The target is the DNA-binding protein Hu homolog from Cyanidiaceae. Its site spans a helical region near the N-terminus and a set of strands and loops further along the chain, mixing nonpolar side chains with many lysines and arginines.

Target sequence: MDKTELISAVAEKVGLSKKQVREVINEILSQIAKQLVLGQKVKLVGFGTFSKQYRAARDGRNPRTGERLIIPERHVVVFSPGSDLKQQVQEPMQQASQSQEDADNKQDDKKE

Starting minibinder, 71 residues: SEEEPARDFAAAYLYLAAALDEDPEDLRGERQEIYEILRENFPGLSPEETEEILDEELEEEVEEMEAALAQ

Predicted structure:
Amino acid sequence: MDKTELISAVAEKVGLSKKQVREVINEILSQIAKQLVLGQKVKLVGFGTFSKQYRAARDGRNPRTGERLIIPERHVVVFSPGSDLKQQVQEPMQQASQSQEDADNKQDDKKE
Amino acid sequence: SEEEPARDFAAAYLYLAAALDEDPEDLRGERQEIYEILRENFPGLSPEETEEILDEELEEEVEEMEAALAQ
């Protein structure tokens, strides 16, 4: 699922236009990035925490050309999933056609 | 100056945006949108400074995505 598909699914679910949802998603990402620049973590309860880690400058290589380069010091984003999200990832995919706990009955038919 | 915060912001934003894309070409397609976001957040940078920072950080993120696809 790419960004455009995600926007479409959210727009349909919440009854907003795709343009509005794109603006909301971009602003969420901007606000997260802004807080990380300030050295703050962003915690989304039930989902996870975004934080910034410092990476010192280091030697590297372009994997396509082999060209030697210095990877400059930089900050990178780290996302740490919360326990609810980790638990959801372990759930069986029978809810993938989700909306759909009713599909459990049909899923039993499919096994046959 | 706004150069270092803008670079940090671009790196963070591109990492988050790349998580929503399945391949580097989709991320490259967002360049203009990301450029405008940088201009809004760092109006003290010139357009050329903004493009330079964006293109550097975008290429690094694309390289990471390409490396992940090549495995």

All structures and binding outcomes here come from prediction, and none has been measured.

The starting design is the first baseline. From its first helix, Phe9, Ala12, Tyr13, Tyr15 and Leu16 lie against the target's helical stretch from Leu29 to Lys34 and its strand residues Phe50 and Val77. Glutamates in the binder's second helix pair with target Lys3, and others in the third helix pair with target Arg64 and Arg74.

The first design carries F9M, and the modelled interaction gets weaker. In the baseline, binder Phe9 rests against target Ser30, Ala33 and Lys34, while the methionine variant cannot be placed reliably. A flexible chain probably covers this helical surface less well than a broad, rigid ring.

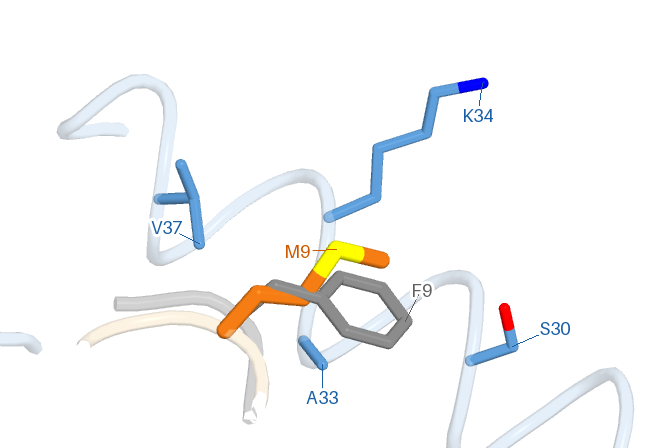
F9M beside target Ser30, Ala33, Lys34 and Val37, with the old side chain in gray, the new one in orange and target residues in blue. These views use one predicted model apiece and draw its polar contacts as dashes; the text counts only contacts that most of the models share.

Combining L16M and L20K in the first helix weakens the modelled interaction. Binder Leu16 ordinarily sits among target Leu29, Ile32 and Phe50, and binder Leu20 lies along target Lys3. The variant's position is uncertain. Methionine may fit the nonpolar patch poorly, or the new lysine may repel Lys3, but the two effects cannot be separated.

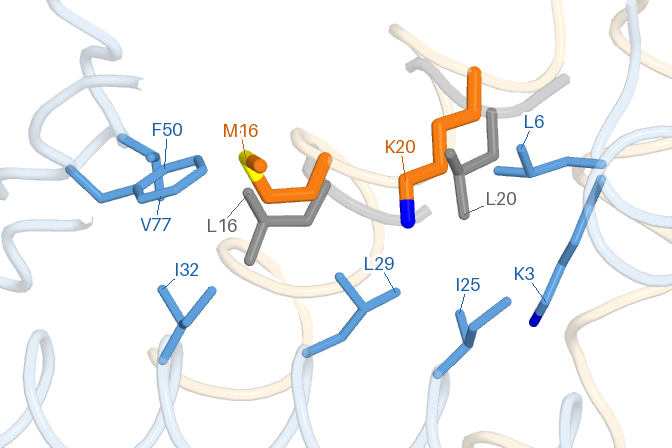
L16M and L20K laid onto the earlier pose, near target Lys3, Leu29, Ile32 and Phe50.

With L16R alone, the predicted interaction is weaker. The leucine's contacts with target Leu29, Ile32 and Phe50 give way to a complex with no dependable arrangement. The likely cause is the cost of burying a charge among hydrophobic side chains.

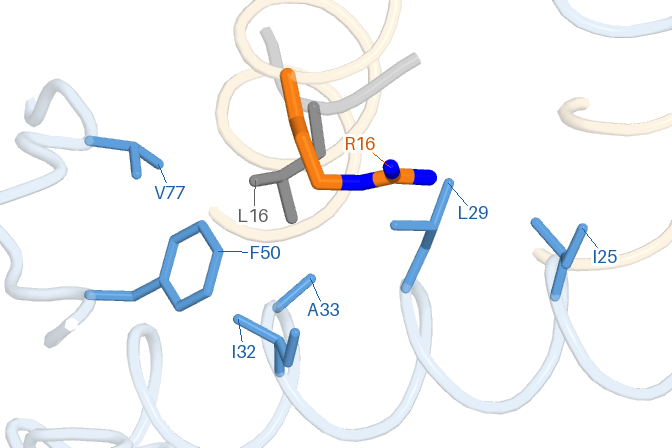
L16R laid onto the earlier pose, among target Leu29, Ile32 and Phe50.

The replacement A17W, also in the first helix, gives a weaker modelled interaction. Binder Ala17 only grazes target Leu29, and the tryptophan design finds no clear seat on the target. A light contact need not mean spare room, and the indole ring may simply be too large.

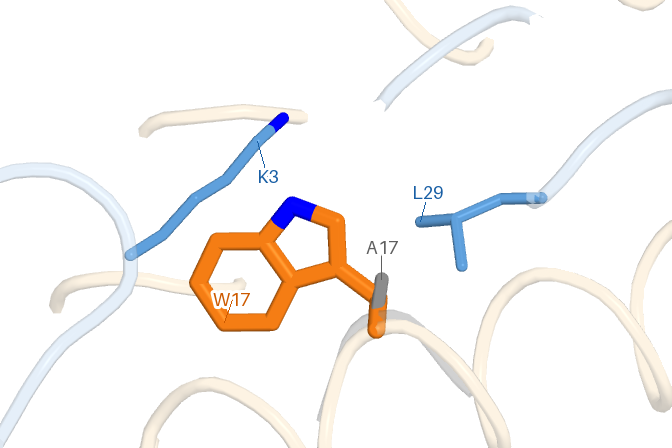
A17W near target Lys3 and Leu29.

Next comes D8E, and the modelled interaction gets stronger. Binder Asp8, in the first helix, touches and hydrogen-bonds to target His75, whereas Glu8 forms a salt bridge with target Lys52. The extra methylene appears to bring the same negative charge within reach of a positive partner. This design becomes the baseline.

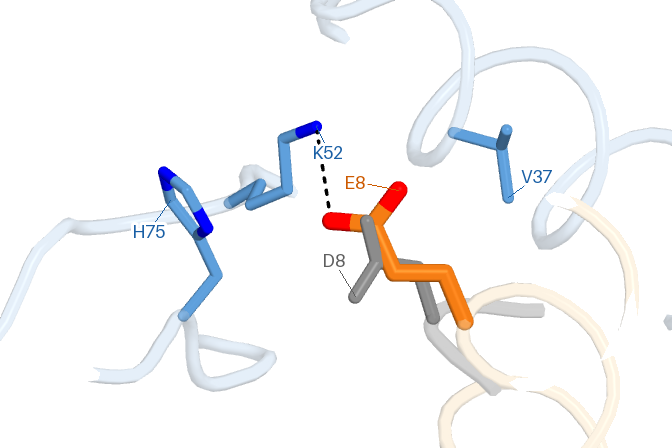
D8E with target Val37, Lys52 and His75.

Together, F9K and Y15Q make the modelled interaction much weaker. The baseline sets binder Phe9 against target Ser30, Ala33 and Lys34, and binder Tyr15 against target Val77. With both rings exchanged for polar chains, no trustworthy placement emerges. Lost nonpolar contact and repulsion from target Lys34 are plausible causes, though each replacement's share is unknown.

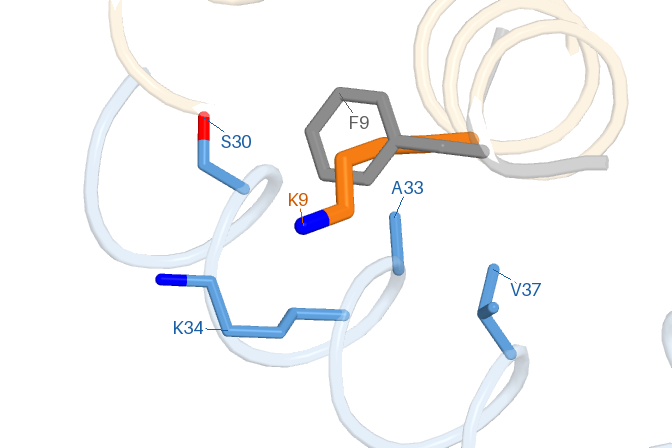
F9K laid onto the earlier pose, beside target Ser30, Ala33 and Lys34.

A design with E8R and L20I has a far weaker predicted interaction. In the baseline, binder Glu8 pairs with target Lys52, and binder Leu20 both leans on target Lys3 and shares a backbone hydrogen bond with it. The variant's binding mode is unresolved. Reversing the charge beside Lys52 is a likely liability, and isoleucine's branching near the backbone could add to it.

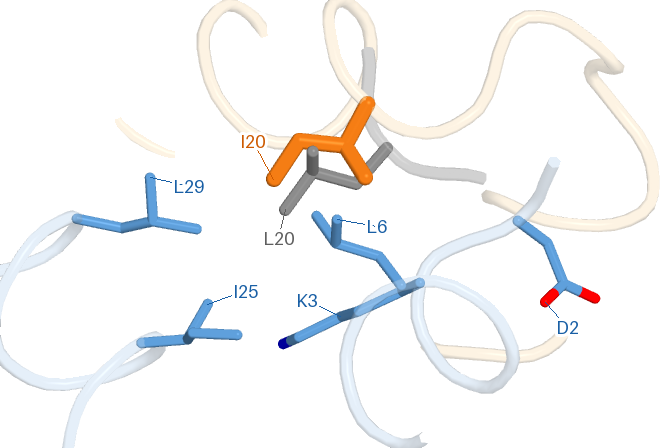
L20I near target Asp2, Lys3, Leu6, Ile25 and Leu29.

In the third helix, E60I makes the modelled interaction much stronger. Binder Glu60 pairs with target Arg74 in the starting design but has no consistent partner in the current baseline. Ile60 nestles against target Ile71 and Arg74, and binder Ile37 gains a contact with target Asn26. Arginine has a hydrocarbon stem as well as a charged tip, so together with Ile71 it plausibly offers a good surface for a nonpolar residue. E60I joins D8E in the baseline.

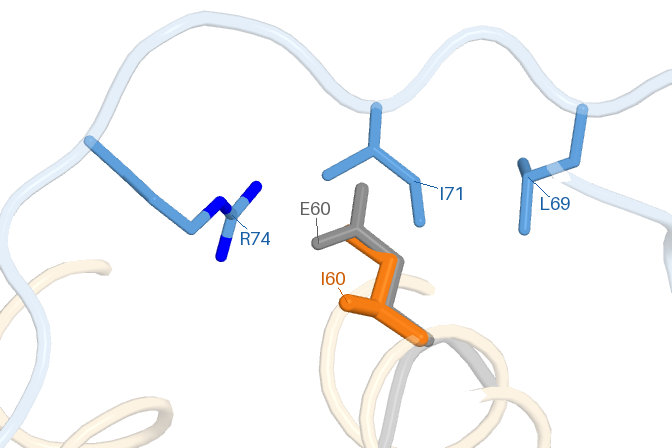
E60I with target Leu69, Ile71 and Arg74, the old binder laid onto the new pose.

After A17L, the modelled interaction is much weaker. Where binder Ala17 just brushes target Leu29, Leu17 presses against both Leu29 and Lys3 of the target. The added contact does not explain the loss. Taken with A17W, it suggests that bulk here disturbs how the helix sits.

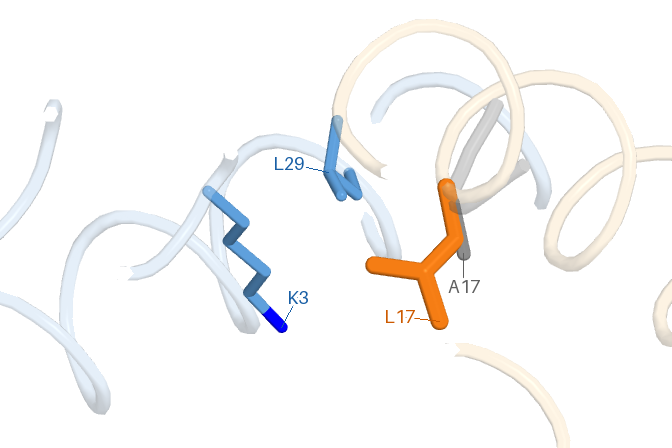
A17L beside target Lys3 and Leu29.

Pairing E8I with F9N weakens the predicted interaction sharply. Binder Glu8 now touches target Val37 as well as bridging to Lys52, and binder Phe9 still covers target Ser30, Ala33 and Lys34. The variant has no well-defined place on the target. It gives up both a charge and a ring, and either loss could matter.

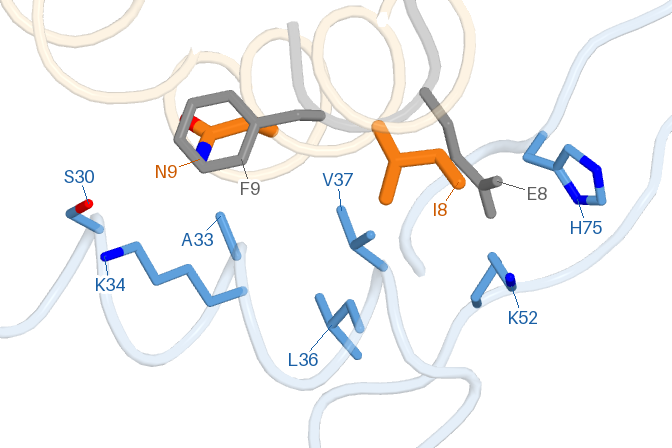
E8I and F9N with target Ser30, Ala33, Lys34, Val37 and Lys52.

On its own, E8M leaves the modelled interaction far weaker. Methionine could in principle keep the glutamate's contact with target Val37, but it cannot form the salt bridge to target Lys52, and the predicted arrangement becomes unreliable. This points to the carboxylate, and not length alone, as the useful feature of binder Glu8.

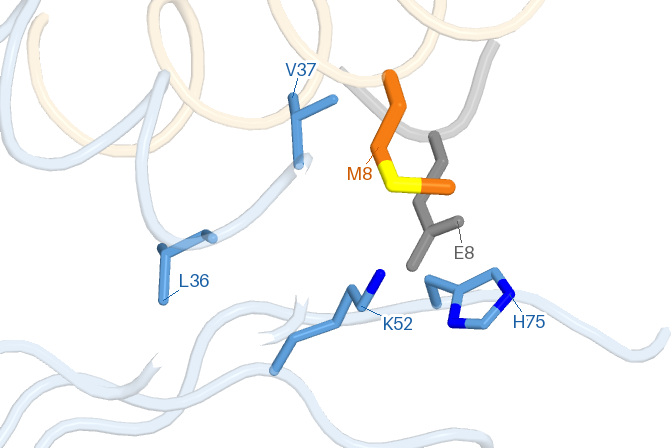
E8M near target Leu36, Val37, Lys52 and His75.

The next design combines Y13M with E30Y, and the modelled interaction gets much weaker. Binder Tyr13 hydrogen-bonds to target Asn26 while lying over Leu29 and Ser30, and binder Glu30, in the second helix, pairs with target Lys3. The variant cannot be positioned with confidence. Losing the hydroxyl at one site or the charge at the other could account for the result.

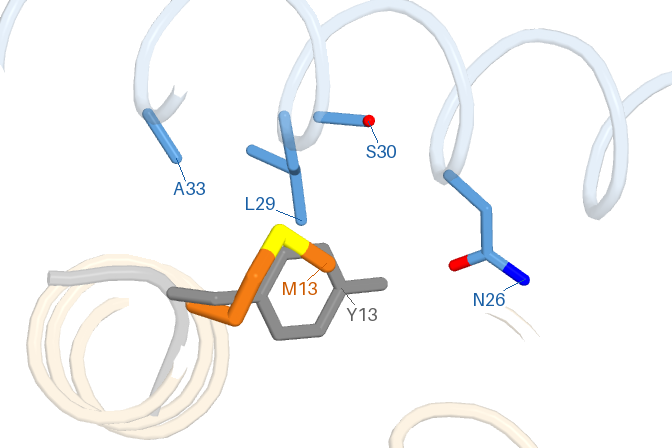
Y13M beside target Asn26, Leu29, Ser30 and Ala33.

A much weaker modelled interaction follows from A12V. Binder Ala12 sits against target Ala33, and Val12 keeps that contact while reaching target Leu36 and Val77. The contacts alone do not account for the drop. Valine may crowd a close approach between the helices, and it is also less suited to a helix than alanine.

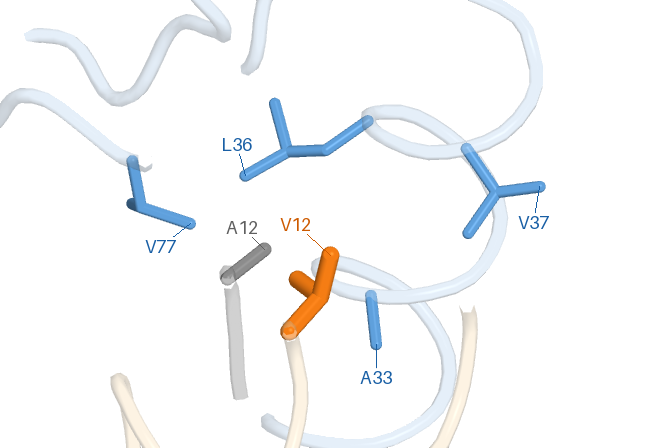
A12V among target Ala33, Leu36, Val37 and Val77.

With E36G and E63F, the modelled interaction grows stronger. Binder position 36, in the second helix, has no lasting target contact before or after. In the third helix, Glu63 gives up a salt bridge to target Arg58, and Phe63 settles against target Gly60, Arg61, Asn62, Leu69 and Ile71. Binder Glu66 also gains a salt bridge to target Arg64, and binder Ala70 meets target Pro63. The ring's broad contact is a plausible explanation, although neither replacement is tested alone. Both enter the baseline.

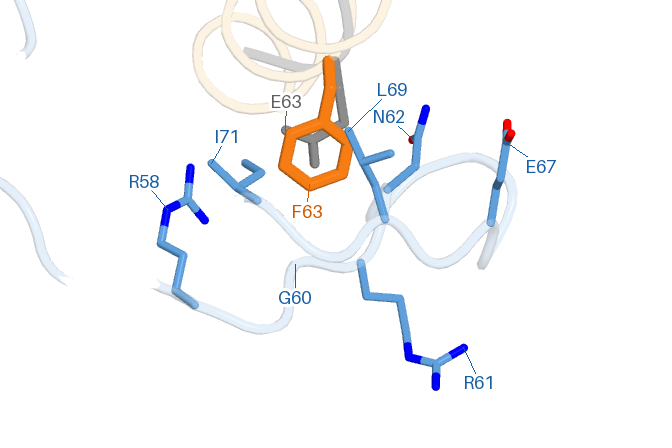
E63F with target Arg58, Gly60, Arg61, Asn62, Leu69 and Ile71.

The single replacement Y13Q greatly weakens the predicted interaction. Binder Tyr13 bonds to target Asn26 and covers Leu29 and Ser30, whereas Gln13 hydrogen-bonds to target Ser30 and touches Ala33. Target Val37 trades its contact with binder Glu8 for one with binder Phe9, and binder Ile37 loses target Asn26. A different hydrogen bond seems unable to substitute for tyrosine's combination of ring and hydroxyl.

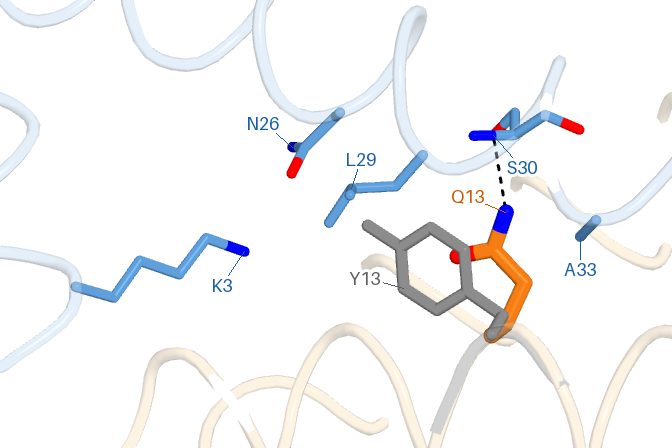
Y13Q near target Asn26, Leu29, Ser30 and Ala33.

Introducing D21E and A67E strengthens the modelled interaction. Binder Asp21, in a loop, only skims target Lys3, and Glu21 lies near the like charge of target Asp2. In the third helix, Ala67 scarcely reaches target Pro63, while Glu67 forms a salt bridge with target Arg58. Elsewhere, binder Arg28 approaches the similarly charged target Arg64, and binder Glu22 loses its contact with target Asp2. The new bridge may outweigh these apparent costs, but the two replacements are not separated. Both are kept.

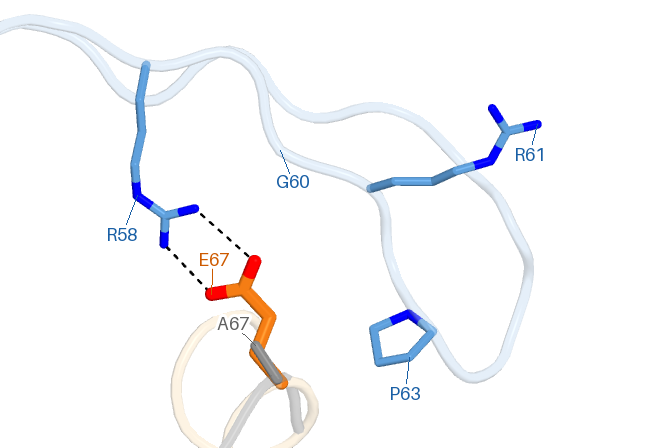
A67E beside target Arg58, Gly60, Arg61 and Pro63.

The best design overall carries D8E, D21E, E36G, E60I, E63F and A67E. Its modelled interaction is much stronger than the starting design's, and its interface is predicted with confidence.

Final sequence: SEEEPAREFAAAYLYLAAALEEDPEDLRGERQEIYGILRENFPGLSPEETEEILDEELEIEVFEMEEALAQ

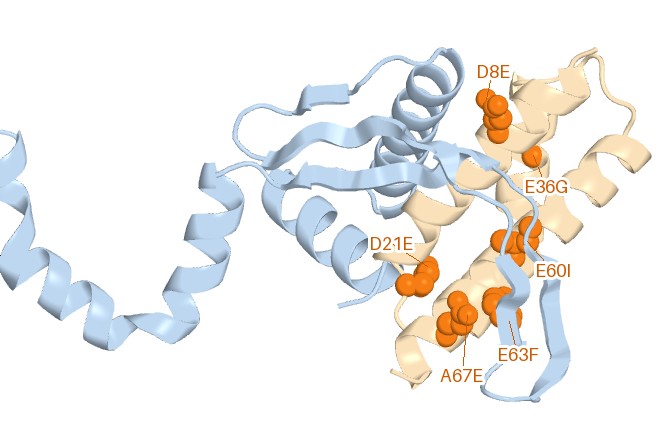
The whole final complex, with the target in pale blue, the binder in pale orange and side chains that differ from the start as orange spheres.

Against this target, the predictions favor a first helix with a closely fitted, largely nonpolar face. That means phenylalanine at binder position 9 over target Ser30, Ala33 and Lys34, tyrosine at 13 reaching target Asn26, and leucine at 16 among target Leu29, Ile32 and Phe50. Alanine is preferred at 12 and 17, and glutamate at 8 for target Lys52. Binder Tyr15, Leu20 and Glu30 also line the interface, though they are replaced only in combination, so their individual importance is less certain.

Along the third helix, the predictions favor hydrophobic side chains facing target Leu69 and Ile71, most clearly isoleucine at 60 and probably phenylalanine at 63. Around them, binder glutamates at 57, 64, 66 and 67 meet target Arg74, Arg58 and Arg64. The models disfavor burying a charge at 16, adding bulk at 12 or 17, removing the ring at 9 or 13, and giving up the negative charge at 8.